# Reading a basic protein surface, one substitution at a time

The binder covers a ridged, strongly basic face of its target. Strands supply Arg23, Arg57, Arg104 and Lys107, with greasy Leu55, Leu86, Leu105 and Val106 among them. Around the edge sit loops carrying Phe60, Tyr63, Arg101 and Phe102. The target is a 1,4-alpha-glucan branching enzyme from Planctomycetota, possibly only one domain of it.

Target sequence: MSRTKTRRSVTKPVTKSKSTSKRTTDHKEIMKWAENRGGQPAAVKRTRGSKETGLIRIDFPGYSGSKSLEHISWDDFFKKFDKSKLQLVYQDKTKDGKKSRFNRLVKIKK

The binder is a 68-residue miniprotein that meets this face with a short N-terminal loop, helix 1 and helix 3.

Starting binder sequence: NYISDREMAKDDDITDGYIIEAYALVKKDPRAKRRILRRIKRRLRRRLRRRGVSEKEIELLLNMIDRV

The predicted pose of the binder on its target:
Amino acid sequence: MSRTKTRRSVTKPVTKSKSTSKRTTDHKEIMKWAENRGGQPAAVKRTRGSKETGLIRIDFPGYSGSKSLEHISWDDFFKKFDKSKLQLVYQDKTKDGKKSRFNRLVKIKK
Amino acid sequence: NYISDREMAKDDDITDGYIIEAYALVKKDPRAKRRILRRIKRRLRRRLRRRGVSEKEIELLLNMIDRV
Repeated sequence: MSRTKTRRSVTKPVTKSKSTSKRTTDHKEIMKWAENRGGQPAAVKRTRGSKETGLIRIDFPGYSGSKSLEHISWDDFFKKFDKSKLQLVYQDKTKDGKKSRFNRLVKIKK
Repeated sequence: NYISDREMAKDDDITDGYIIEAYALVKKDPRAKRRILRRIKRRLRRRLRRRGVSEKEIELLLNMIDRV
């Protein structure tokens, strides 16, 4: 007759991380955040057409290959941003306290 | 959670490659878009997991593929 010990793990890890990311749809907030960091509105070149802005991004100097991105106006950026129902996920500062360039454009859930 | 500018740039380069591939494939076969994007997202997810990218960041990057 074998005996089986039942062991339940009731380990609740203590969360140590805090979210440093902010989310916004405010056009002025986005422009200010980006321009304070040298960011420019852009779109992925291969996704553009004569009447298609394309997949929008924020481009920073010295960071991404310019050959995949084309700069656009903030007006065109925000037209696409609103039409696509996006929000900007971004961080103000890096771990070292310097201005962060982290950003992601994601669809709003809800 | 902090993501360094250098790590963001590497993940951007990787993801842009998949976005460009997805656009090209969908342009050639628009009726297969759902299948193409699903396959590309699987490949991108696997690549990012091997790099140790967090699941939270992976979901953000996969969201970019859905915008194709």

In the starting model, binder residues Asp12 and Asp16 on helix 1 form salt bridges with target Arg57, and Asp12 also reaches Arg104. On helix 3, Leu60 and Leu61 lie against Arg104. Each mutant below is compared with the parent, meaning the best design so far. Both the structures and the verdicts are computed by a model; nothing here has been measured at the bench.

## 1. Glutamate 57 to glycine, arginine 67 to lysine

Both positions are on helix 3. Glu57 rests against target Phe102. Arg67 packs on Leu55, Leu86 and Leu105, and its side chain hydrogen-bonds to the backbone of Ile56 and Leu105. How does the double mutant bind compared with the parent?

Result: It is predicted to bind more weakly, so the parent stays. Gly57 has no steady contact with the target. Lys67 keeps Leu86 and the bond to the backbone of Ile56, but loses the rest and sits near the like-charged Arg57. The pair probably suffers from lost contact, though the two substitutions can't be separated.

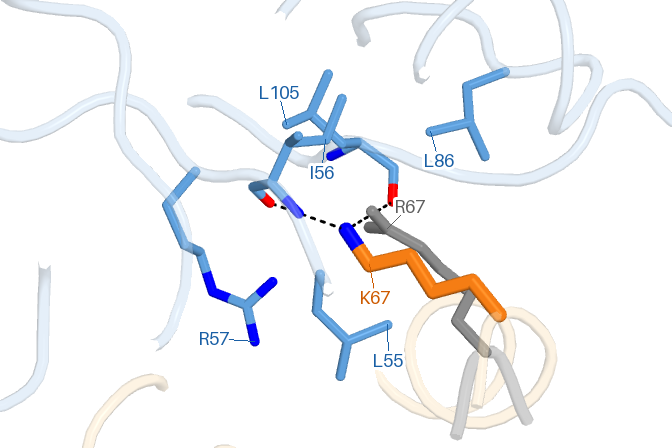
Arginine 67 to lysine, with target residues Leu55, Ile56, Arg57, Leu86 and Leu105; the old side chain is gray, the new one orange and the target blue. Throughout, dashed lines are the polar contacts of just the one model drawn; the discussion ignores those that don't recur across predictions.

## 2. Glutamate 57 to arginine

The same parent glutamate, packed on Phe102, now changes alone, and its charge flips from negative to positive. Would this be expected to raise or lower binding?

Result: Lower it, most likely; the parent is kept. The model can't place Arg57 of the binder with confidence, so no new contact can be described. A likely reason is charge: another positive group gains little beside target Arg104.

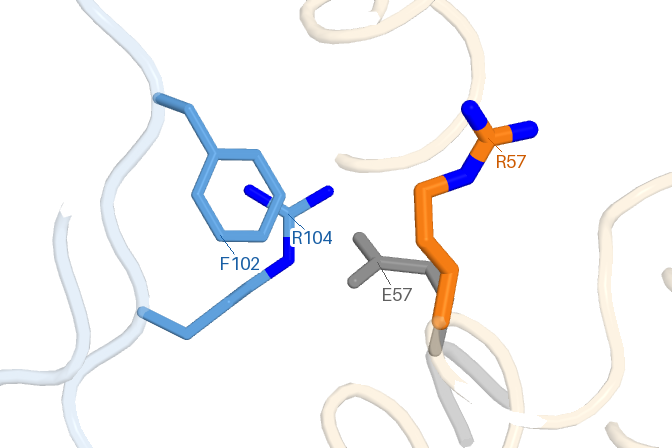
Glutamate 57 to arginine, shown with target residues Phe102 and Arg104.

## 3. Glutamate 57 to aspartate, arginine 67 to glutamine

Position 57 keeps its negative charge on a shorter side chain, while position 67 gives up its positive charge. The parent residues still make the contacts described in the first mutant. Does this pair make a weaker binder?

Result: No, a stronger one by prediction, and it becomes the parent. Asp57 still packs on Phe102 and adds a salt bridge with Arg104. Gln67 keeps Leu55, Leu86 and both backbone hydrogen bonds, giving up only its packing on Leu105. Binder Asn63 and Asp66 now also pack on Lys107. Less positive charge on the binder probably suits this basic face, but the credit can't be divided.

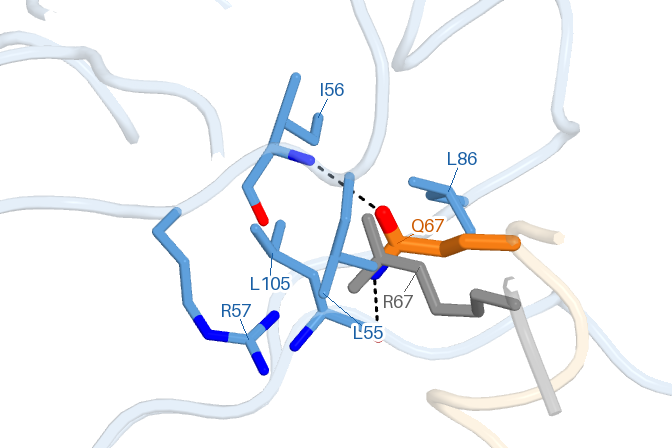
Arginine 67 to glutamine, with target residues Leu55, Ile56, Arg57, Leu86 and Leu105.

## 4. Glutamate 7 to leucine, aspartate 57 to glutamate

Glu7, on helix 1, has no steady contact with the target. Asp57 packs on Phe102 and pairs with Arg104. How does this mutant bind compared with the parent?

Result: More weakly, according to the model, and the parent stays. Leu7 finds no partner either, and Glu57 makes the same contacts as the aspartate did. The binder shifts, however, and loses the packing of Tyr2 on Thr94, Ile3 on Phe102 and Asp5 on Arg101. The contacts at the two changed positions don't explain why.

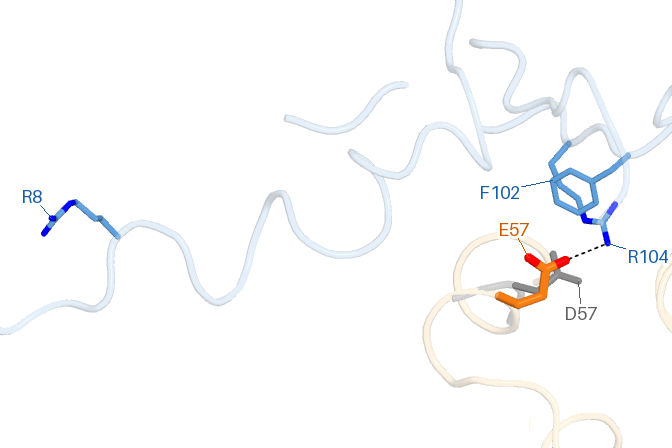
Aspartate 57 to glutamate, with target residues Arg8, Phe102 and Arg104.

## 5. Methionine 64 to arginine

Met64 sits on helix 3 and packs on target Arg104. The substitution puts a long, positively charged side chain there. Would it be expected to raise or lower binding?

Result: Raise it, most likely, and the mutant becomes the parent. Arg64 itself makes only faint contact with Ile56, Arg57, Leu105 and Val106. The change shows up elsewhere as the pose moves: Met8 gains a backbone hydrogen bond to Arg104, Asp13 a salt bridge with Arg57, and Asp16 packing on Leu55. Some contacts are lost, including Gln67's bond to the backbone of Leu105. The gain may come from the new pose rather than from Arg64's own touch.

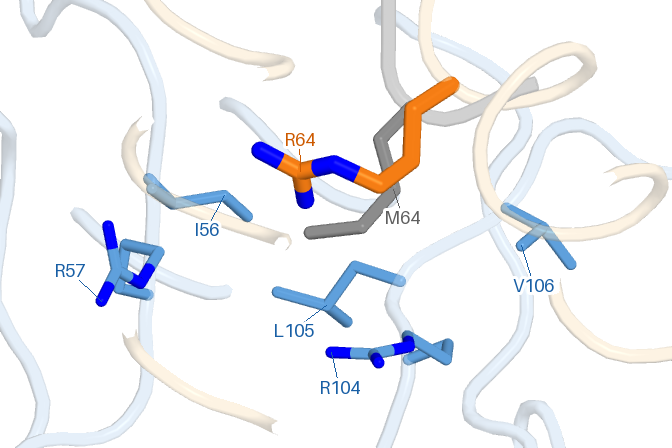
Methionine 64 to arginine, with target residues Ile56, Arg57, Arg104, Leu105 and Val106.

## 6. Aspartate 12 to glutamine, aspartate 13 to asparagine, lysine 56 to phenylalanine, leucine 60 to glutamate

Asp12 forms salt bridges with Arg57 and Arg104, and Asp13 with Arg57. Lys56 has no steady contact. Leu60 packs on Val89, Phe102, Arg104 and Val106. Does this set make the binder weaker?

Result: Yes, much weaker by prediction; the parent is retained. Gln12 still packs on Arg57 but has no salt bridge, and Asn13 and Phe56 make only passing contact. Glu60 gains salt bridges with Arg23 and Arg104 in place of Leu60's broad packing. Losing two negative charges that face arginines is a plausible cause, though four substitutions came together.

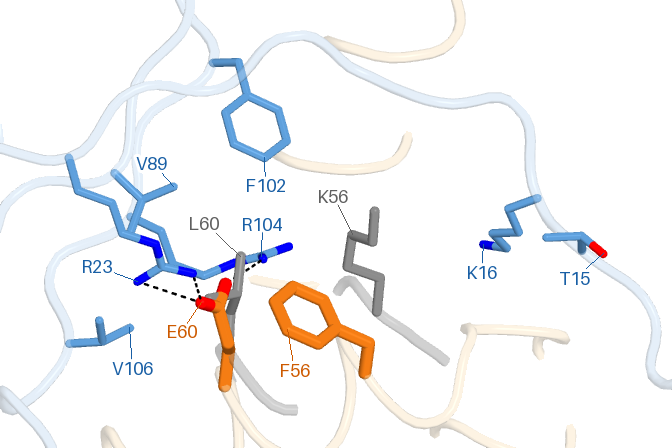
Leucine 60 to glutamate and lysine 56 to phenylalanine, with target residues Thr15, Lys16, Arg23, Val89, Phe102, Arg104 and Val106.

## 7. Aspartate 12 to tyrosine, isoleucine 19 to valine, leucine 60 to phenylalanine, asparagine 63 to tyrosine

Asp12 and Leu60 have the roles just described. Ile19 packs on Leu55. Asn63 packs on Val106 and Lys107, and its side chain bonds to the backbone of Lys107. How does this mutant bind compared with the parent?

Result: Far more weakly, the model predicts, so the parent stays. Tyr12 turns to Tyr63 and has no salt bridge, Val19 hardly meets Leu55, and Phe60 keeps only Phe102 and Arg104. Tyr63 of the binder packs on Arg104 and Val106 but loses the hydrogen bond. The pose shifts, and Asp13's salt bridge goes too. The lost charge pairing probably matters, but no single change can be blamed.

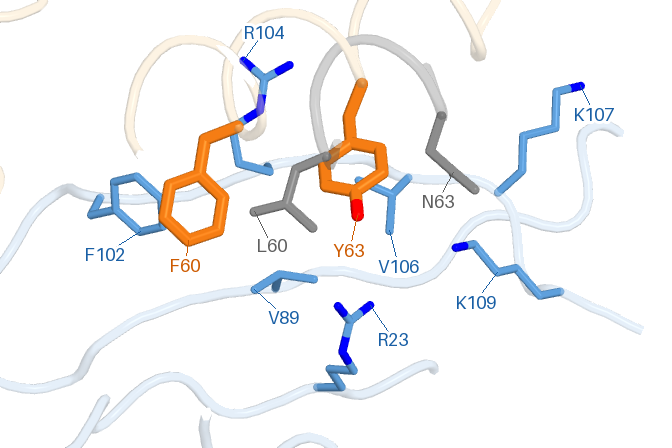
Leucine 60 to phenylalanine and asparagine 63 to tyrosine, with target residues Arg23, Val89, Phe102, Arg104, Val106, Lys107 and Lys109.

## 8. Alanine 9 to tyrosine

Ala9, on helix 1, is small and packs on target Tyr63. Tyrosine adds a large aromatic ring. Would this be expected to raise or lower binding?

Result: Lower it, and by a wide margin, most likely. The parent stays. Tyr9 still packs on Tyr63, but the binder shifts. Met8 loses its backbone bond to Arg104, Asp12 its packing on Arg57, and Asp57 its packing on Phe102. The added bulk probably disturbs its neighbors in this version of the binder.

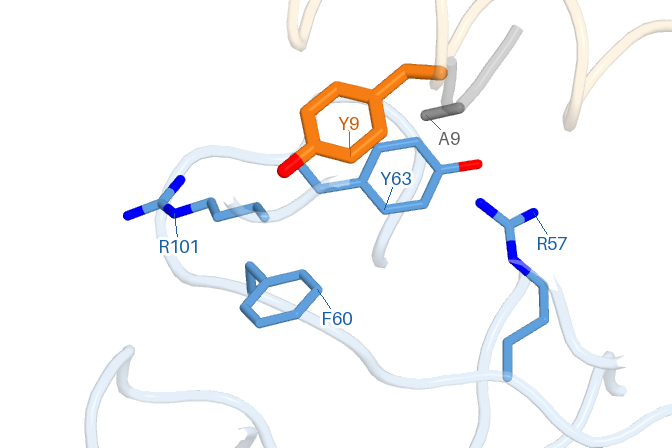
Alanine 9 to tyrosine, with target residues Arg57, Phe60, Tyr63 and Arg101.

## 9. Aspartate 16 to isoleucine, tyrosine 23 to histidine

Asp16 packs on Leu55 and forms a salt bridge with Arg57. Tyr23, at the far end of helix 1, has no steady contact in this parent. Does the pair weaken the binder?

Result: Yes, strongly, by prediction, and the parent is kept. Ile16 packs on Val44, and His23 gains packing on Thr47. Even so, the salt bridge from position 16 is gone, and Asp12 loses its own with Arg104. Swapping a charge for a greasy side chain opposite an arginine is the likelier culprit, though the pair was tested only together.

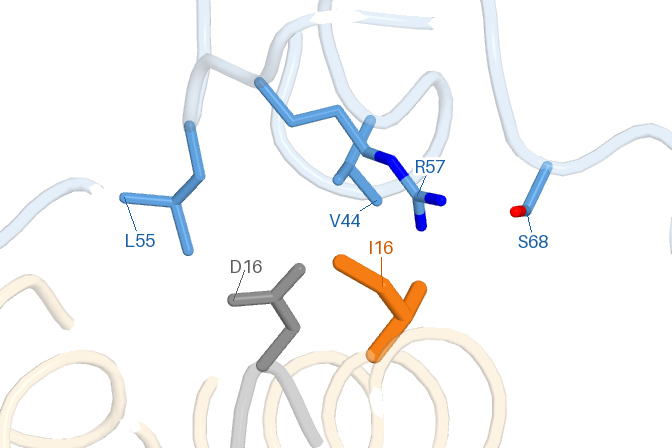
Aspartate 16 to isoleucine, with target residues Val44, Leu55, Arg57 and Ser68.

## 10. Methionine 8 to glutamate, alanine 9 to methionine

Met8 packs on Arg101 and Phe102, and its backbone bonds to Arg104. Ala9 packs on Tyr63. How does the double mutant bind compared with the parent?

Result: Much more weakly, as modelled; the parent stays. Glu8 keeps only Phe102, and Met9 has no steady contact. The pose shifts, and Leu60 loses Val89 while Asp57 loses Phe102. Glutamate's charge finds no salt bridge here, which may make it a poor trade for methionine's greasy surface.

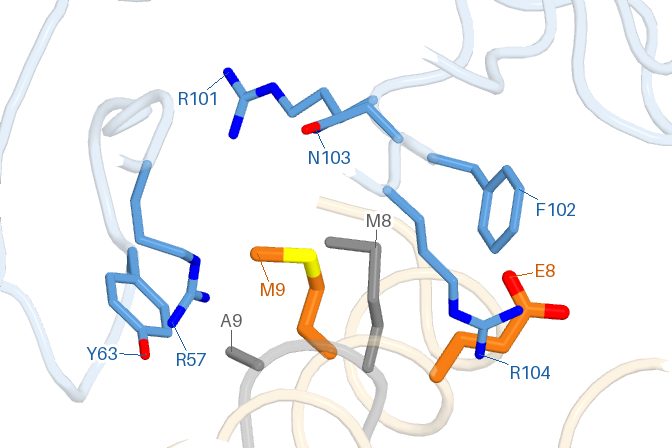
Methionine 8 to glutamate and alanine 9 to methionine, with target residues Arg57, Tyr63, Arg101, Phe102, Asn103 and Arg104.

## 11. Alanine 9 to arginine, leucine 61 to glycine

Ala9 packs on Tyr63, and Leu61, on helix 3, packs on Arg104. Would these substitutions be expected to raise or lower binding?

Result: Lower it sharply, most likely, leaving the parent in place. Neither new residue holds a steady contact. As the pose shifts, Tyr2 picks up Lys93, Thr94 and Lys95, but Asp13 loses its salt bridge with Arg57 and Met8 its backbone bond to Arg104. Glycine has no side chain to replace leucine's packing, which probably contributes.

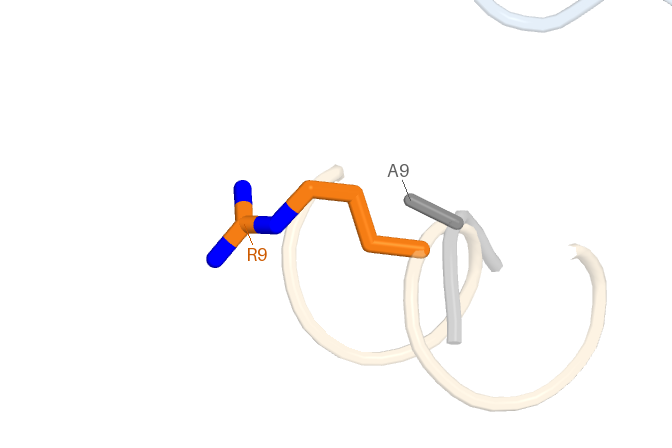
Alanine 9 to arginine, with the old binder laid onto the new pose and no target residue close enough to be drawn.

## 12. Leucine 60 to isoleucine

Leu60 packs on Val89, Phe102, Arg104 and Val106. Isoleucine is equally greasy but branches differently. Does this single substitution make a weaker binder?

Result: Yes, far weaker by prediction, and the parent stays. Ile60 keeps Arg104 and Val106 but loses Val89 and Phe102. The pose shifts, costing Met8's backbone bond to Arg104 and Asp16's packing on Leu55. Since greasiness hardly changes, side-chain shape is the likely issue.

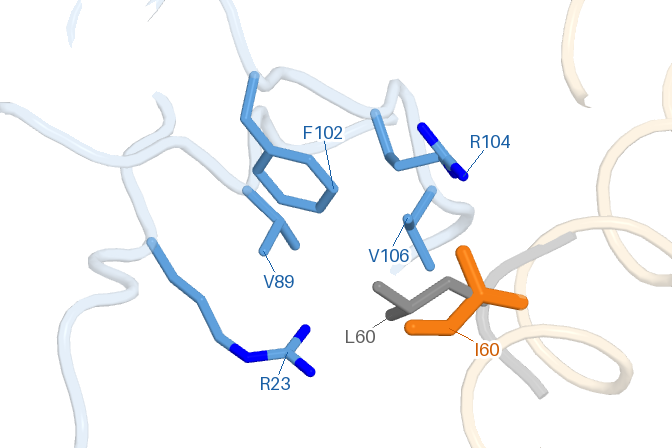
Leucine 60 to isoleucine, with target residues Arg23, Val89, Phe102, Arg104 and Val106.

## 13. Asparagine 1 to tyrosine, alanine 9 to tyrosine, lysine 10 to arginine, aspartate 11 to leucine

Asn1 packs on Thr94 and Ala9 on Tyr63. Lys10 has no steady contact, and Asp11 only grazes Arg104. How does this mutant bind compared with the parent?

Result: More tightly, the model predicts, and it becomes the parent. Tyr1 packs on Phe102 and makes a backbone bond to Gln91. Tyr9 packs on Tyr63, and its side chain bonds to Asp59 and to the backbone of Phe60. Positions 10 and 11 contact the target no more than before. Tyrosine 9 was predicted to hurt badly on its own, so its value seems to depend on its companions; which one matters is unknown.

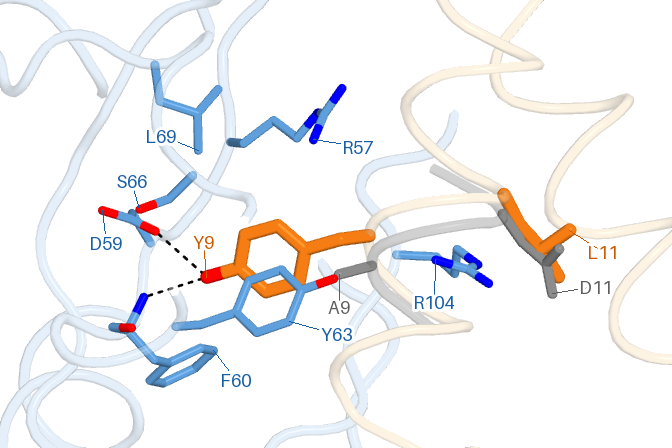
Alanine 9 to tyrosine and aspartate 11 to leucine, with target residues Arg57, Asp59, Phe60, Tyr63, Ser66, Leu69 and Arg104.

## 14. Glycine 17 to serine, asparagine 63 to isoleucine

Gly17 only brushes Arg46. Asn63 packs on Val106 and now shares a backbone-to-backbone hydrogen bond with Lys107. Would this pair be expected to raise or lower binding?

Result: Lower it greatly, most likely; the parent stays. Ser17 has no steady contact, and Ile63 keeps Val106 but not the hydrogen bond. The pose shifts, and Tyr1 loses Phe102 while Asp5 loses a salt bridge with Arg101. Isoleucine can't replace asparagine's polar side chain, which may play a part, but the pair remains unresolved.

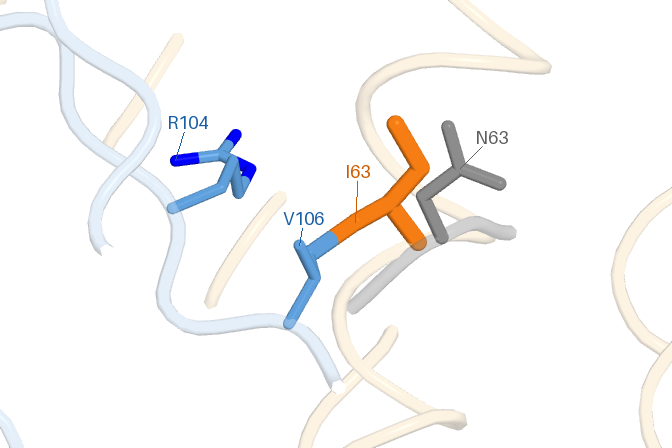
Asparagine 63 to isoleucine, with the old binder laid onto the new pose and target residues Arg104 and Val106.

## 15. Glutamine 67 to lysine

In this parent, Gln67 packs on Leu86 alone. Lysine brings back a positive charge. Does it make the binder weaker?

Result: Yes, much weaker by prediction, so the parent is kept. Lys67 still packs on Leu86, but three hydrogen bonds elsewhere disappear: Met8's to Arg104, Asn63's to Lys107 and Arg64's to the backbone of Leu105. Adding positive charge to an already basic neighborhood is a plausible cause.

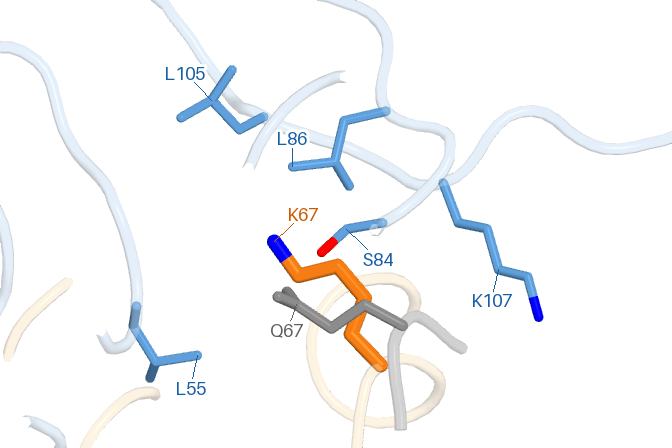
Glutamine 67 to lysine, with target residues Leu55, Ser84, Leu86, Leu105 and Lys107.

## 16. Tyrosine 2 to glutamine, aspartate 5 to leucine

Tyr2, in the N-terminal loop, has no steady contact in this parent. Asp5, at the start of helix 1, packs on Arg101 and forms a salt bridge with it. How does the mutant bind compared with the parent?

Result: More tightly, by prediction, and it becomes the parent. Gln2 packs on Lys95. Leu5 gives up the salt bridge but packs on Phe60, Tyr63 and Arg101, and Asp57 regains Phe102. A greasy side chain probably suits the two aromatic rings, though glutamine 2 may share the credit.

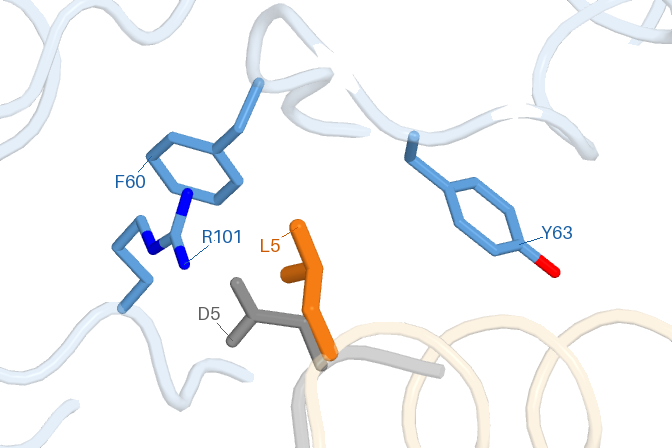
Aspartate 5 to leucine, with target residues Phe60, Tyr63 and Arg101.

## 17. Glutamine 2 to tyrosine, leucine 60 to glutamate, leucine 61 to methionine, glutamine 67 to arginine

Gln2 packs on Lys95, Leu60 on Val89, Phe102 and Arg104, Leu61 on Arg104, and Gln67 on Leu86. Would this set be expected to raise or lower binding?

Result: Lower it by a large margin, most likely, and the parent stays. None of the four new side chains can be placed with confidence, so the contacts can't explain the drop. Putting a charge where Leu60 met Val89 and Phe102 is one possible cause.

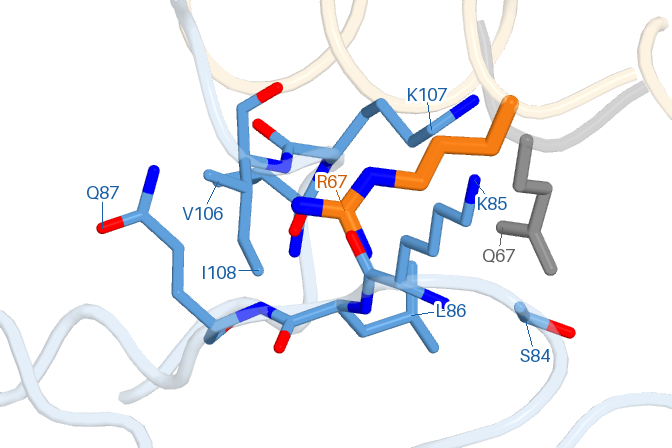
Glutamine 67 to arginine, laid onto the earlier design's pose, with target residues Ser84, Lys85, Leu86, Gln87, Val106, Lys107 and Ile108.

## 18. Arginine 6 to tyrosine, isoleucine 20 to valine, arginine 64 to lysine, aspartate 66 to glutamate

Arg6 packs on Tyr63, and Ile20 on Arg46 and Thr47. Arg64 packs on Val106 and bonds to the backbone of Leu105, despite lying near Arg57. Asp66 packs on Lys107 and makes a backbone bond to it. Does this set weaken the binder?

Result: Yes, severely, by prediction; the parent stays. Tyr6 has no steady contact, while Val20 matches the old isoleucine. Lys64 keeps only its like-charged neighbor Arg57, and Glu66 keeps its packing but not its hydrogen bond. The pose shifts, and Leu5 loses Phe60. Fewer contacts probably explain part of the drop, without showing which change leads it.

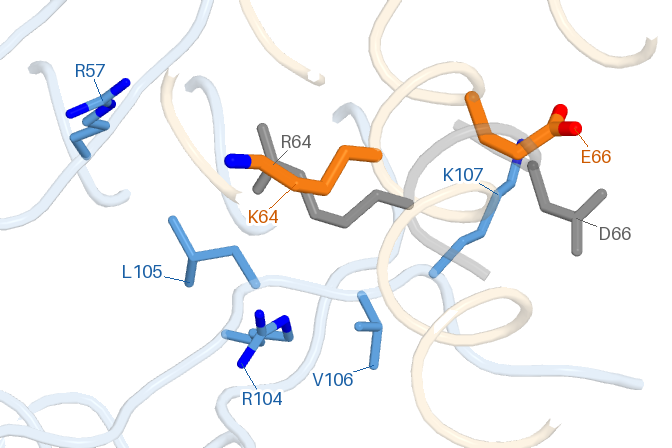
Arginine 64 to lysine and aspartate 66 to glutamate, with target residues Arg57, Arg104, Leu105, Val106 and Lys107.

## The final design

The best design is the mutant carrying glutamine 2 and leucine 5, built on the earlier gains at positions 1, 9, 10, 11, 57, 64 and 67. It is predicted to bind far better than the starting binder, with a confidently modelled interface.

Final binder sequence: YQISLREMYRLDDITDGYIIEAYALVKKDPRAKRRILRRIKRRLRRRLRRRGVSEKDIELLLNRIDQV

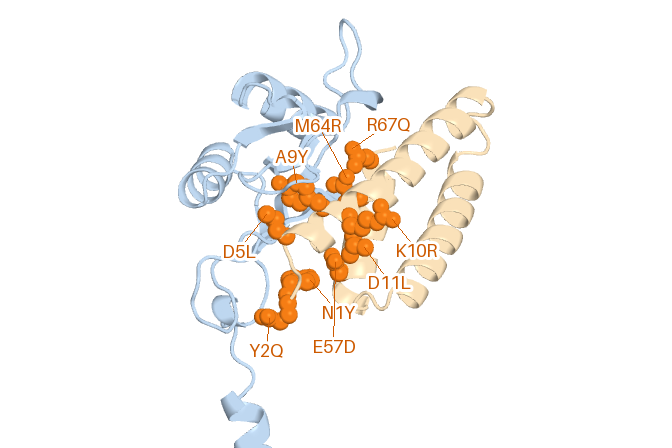
The whole final complex, with the target pale blue, the binder pale orange and the side chains that differ from the start as orange spheres.

## What this target wants from a binder

The predictions favor negative charge on helix 1 facing Arg57 and Arg104. Aspartates 12, 13 and 16 supply it, and every mutant that neutralized any of them fell far behind, though always alongside other changes. On helix 3, position 57 also favors an acid near Arg104: arginine alone did worse there. Aspartate appears in the best design, but its edge over glutamate was never isolated.

Position 60 favors leucine specifically. Isoleucine alone was much worse, and glutamate and phenylalanine failed in combinations. Leucine 61 and methionine 8 also look worth keeping, on less certain evidence. Near Phe60 and Tyr63, leucine 5 and tyrosine 9 appear in the best design, but tyrosine 9 needs the right surroundings.

Positive charge needs care. At position 67, neutral glutamine is favored, and lysine alone was much worse. Yet arginine 64 improved the prediction by itself, so a basic residue can work where the pose accommodates it. Asparagine 63 and aspartate 66 are best left alone, since their backbone bonds to Lys107 were missing from the mutants that changed them.

Above all, the predictions advise against judging a substitution by its own contacts alone. Several mutants kept much of the local packing and still lost ground as contacts elsewhere gave way.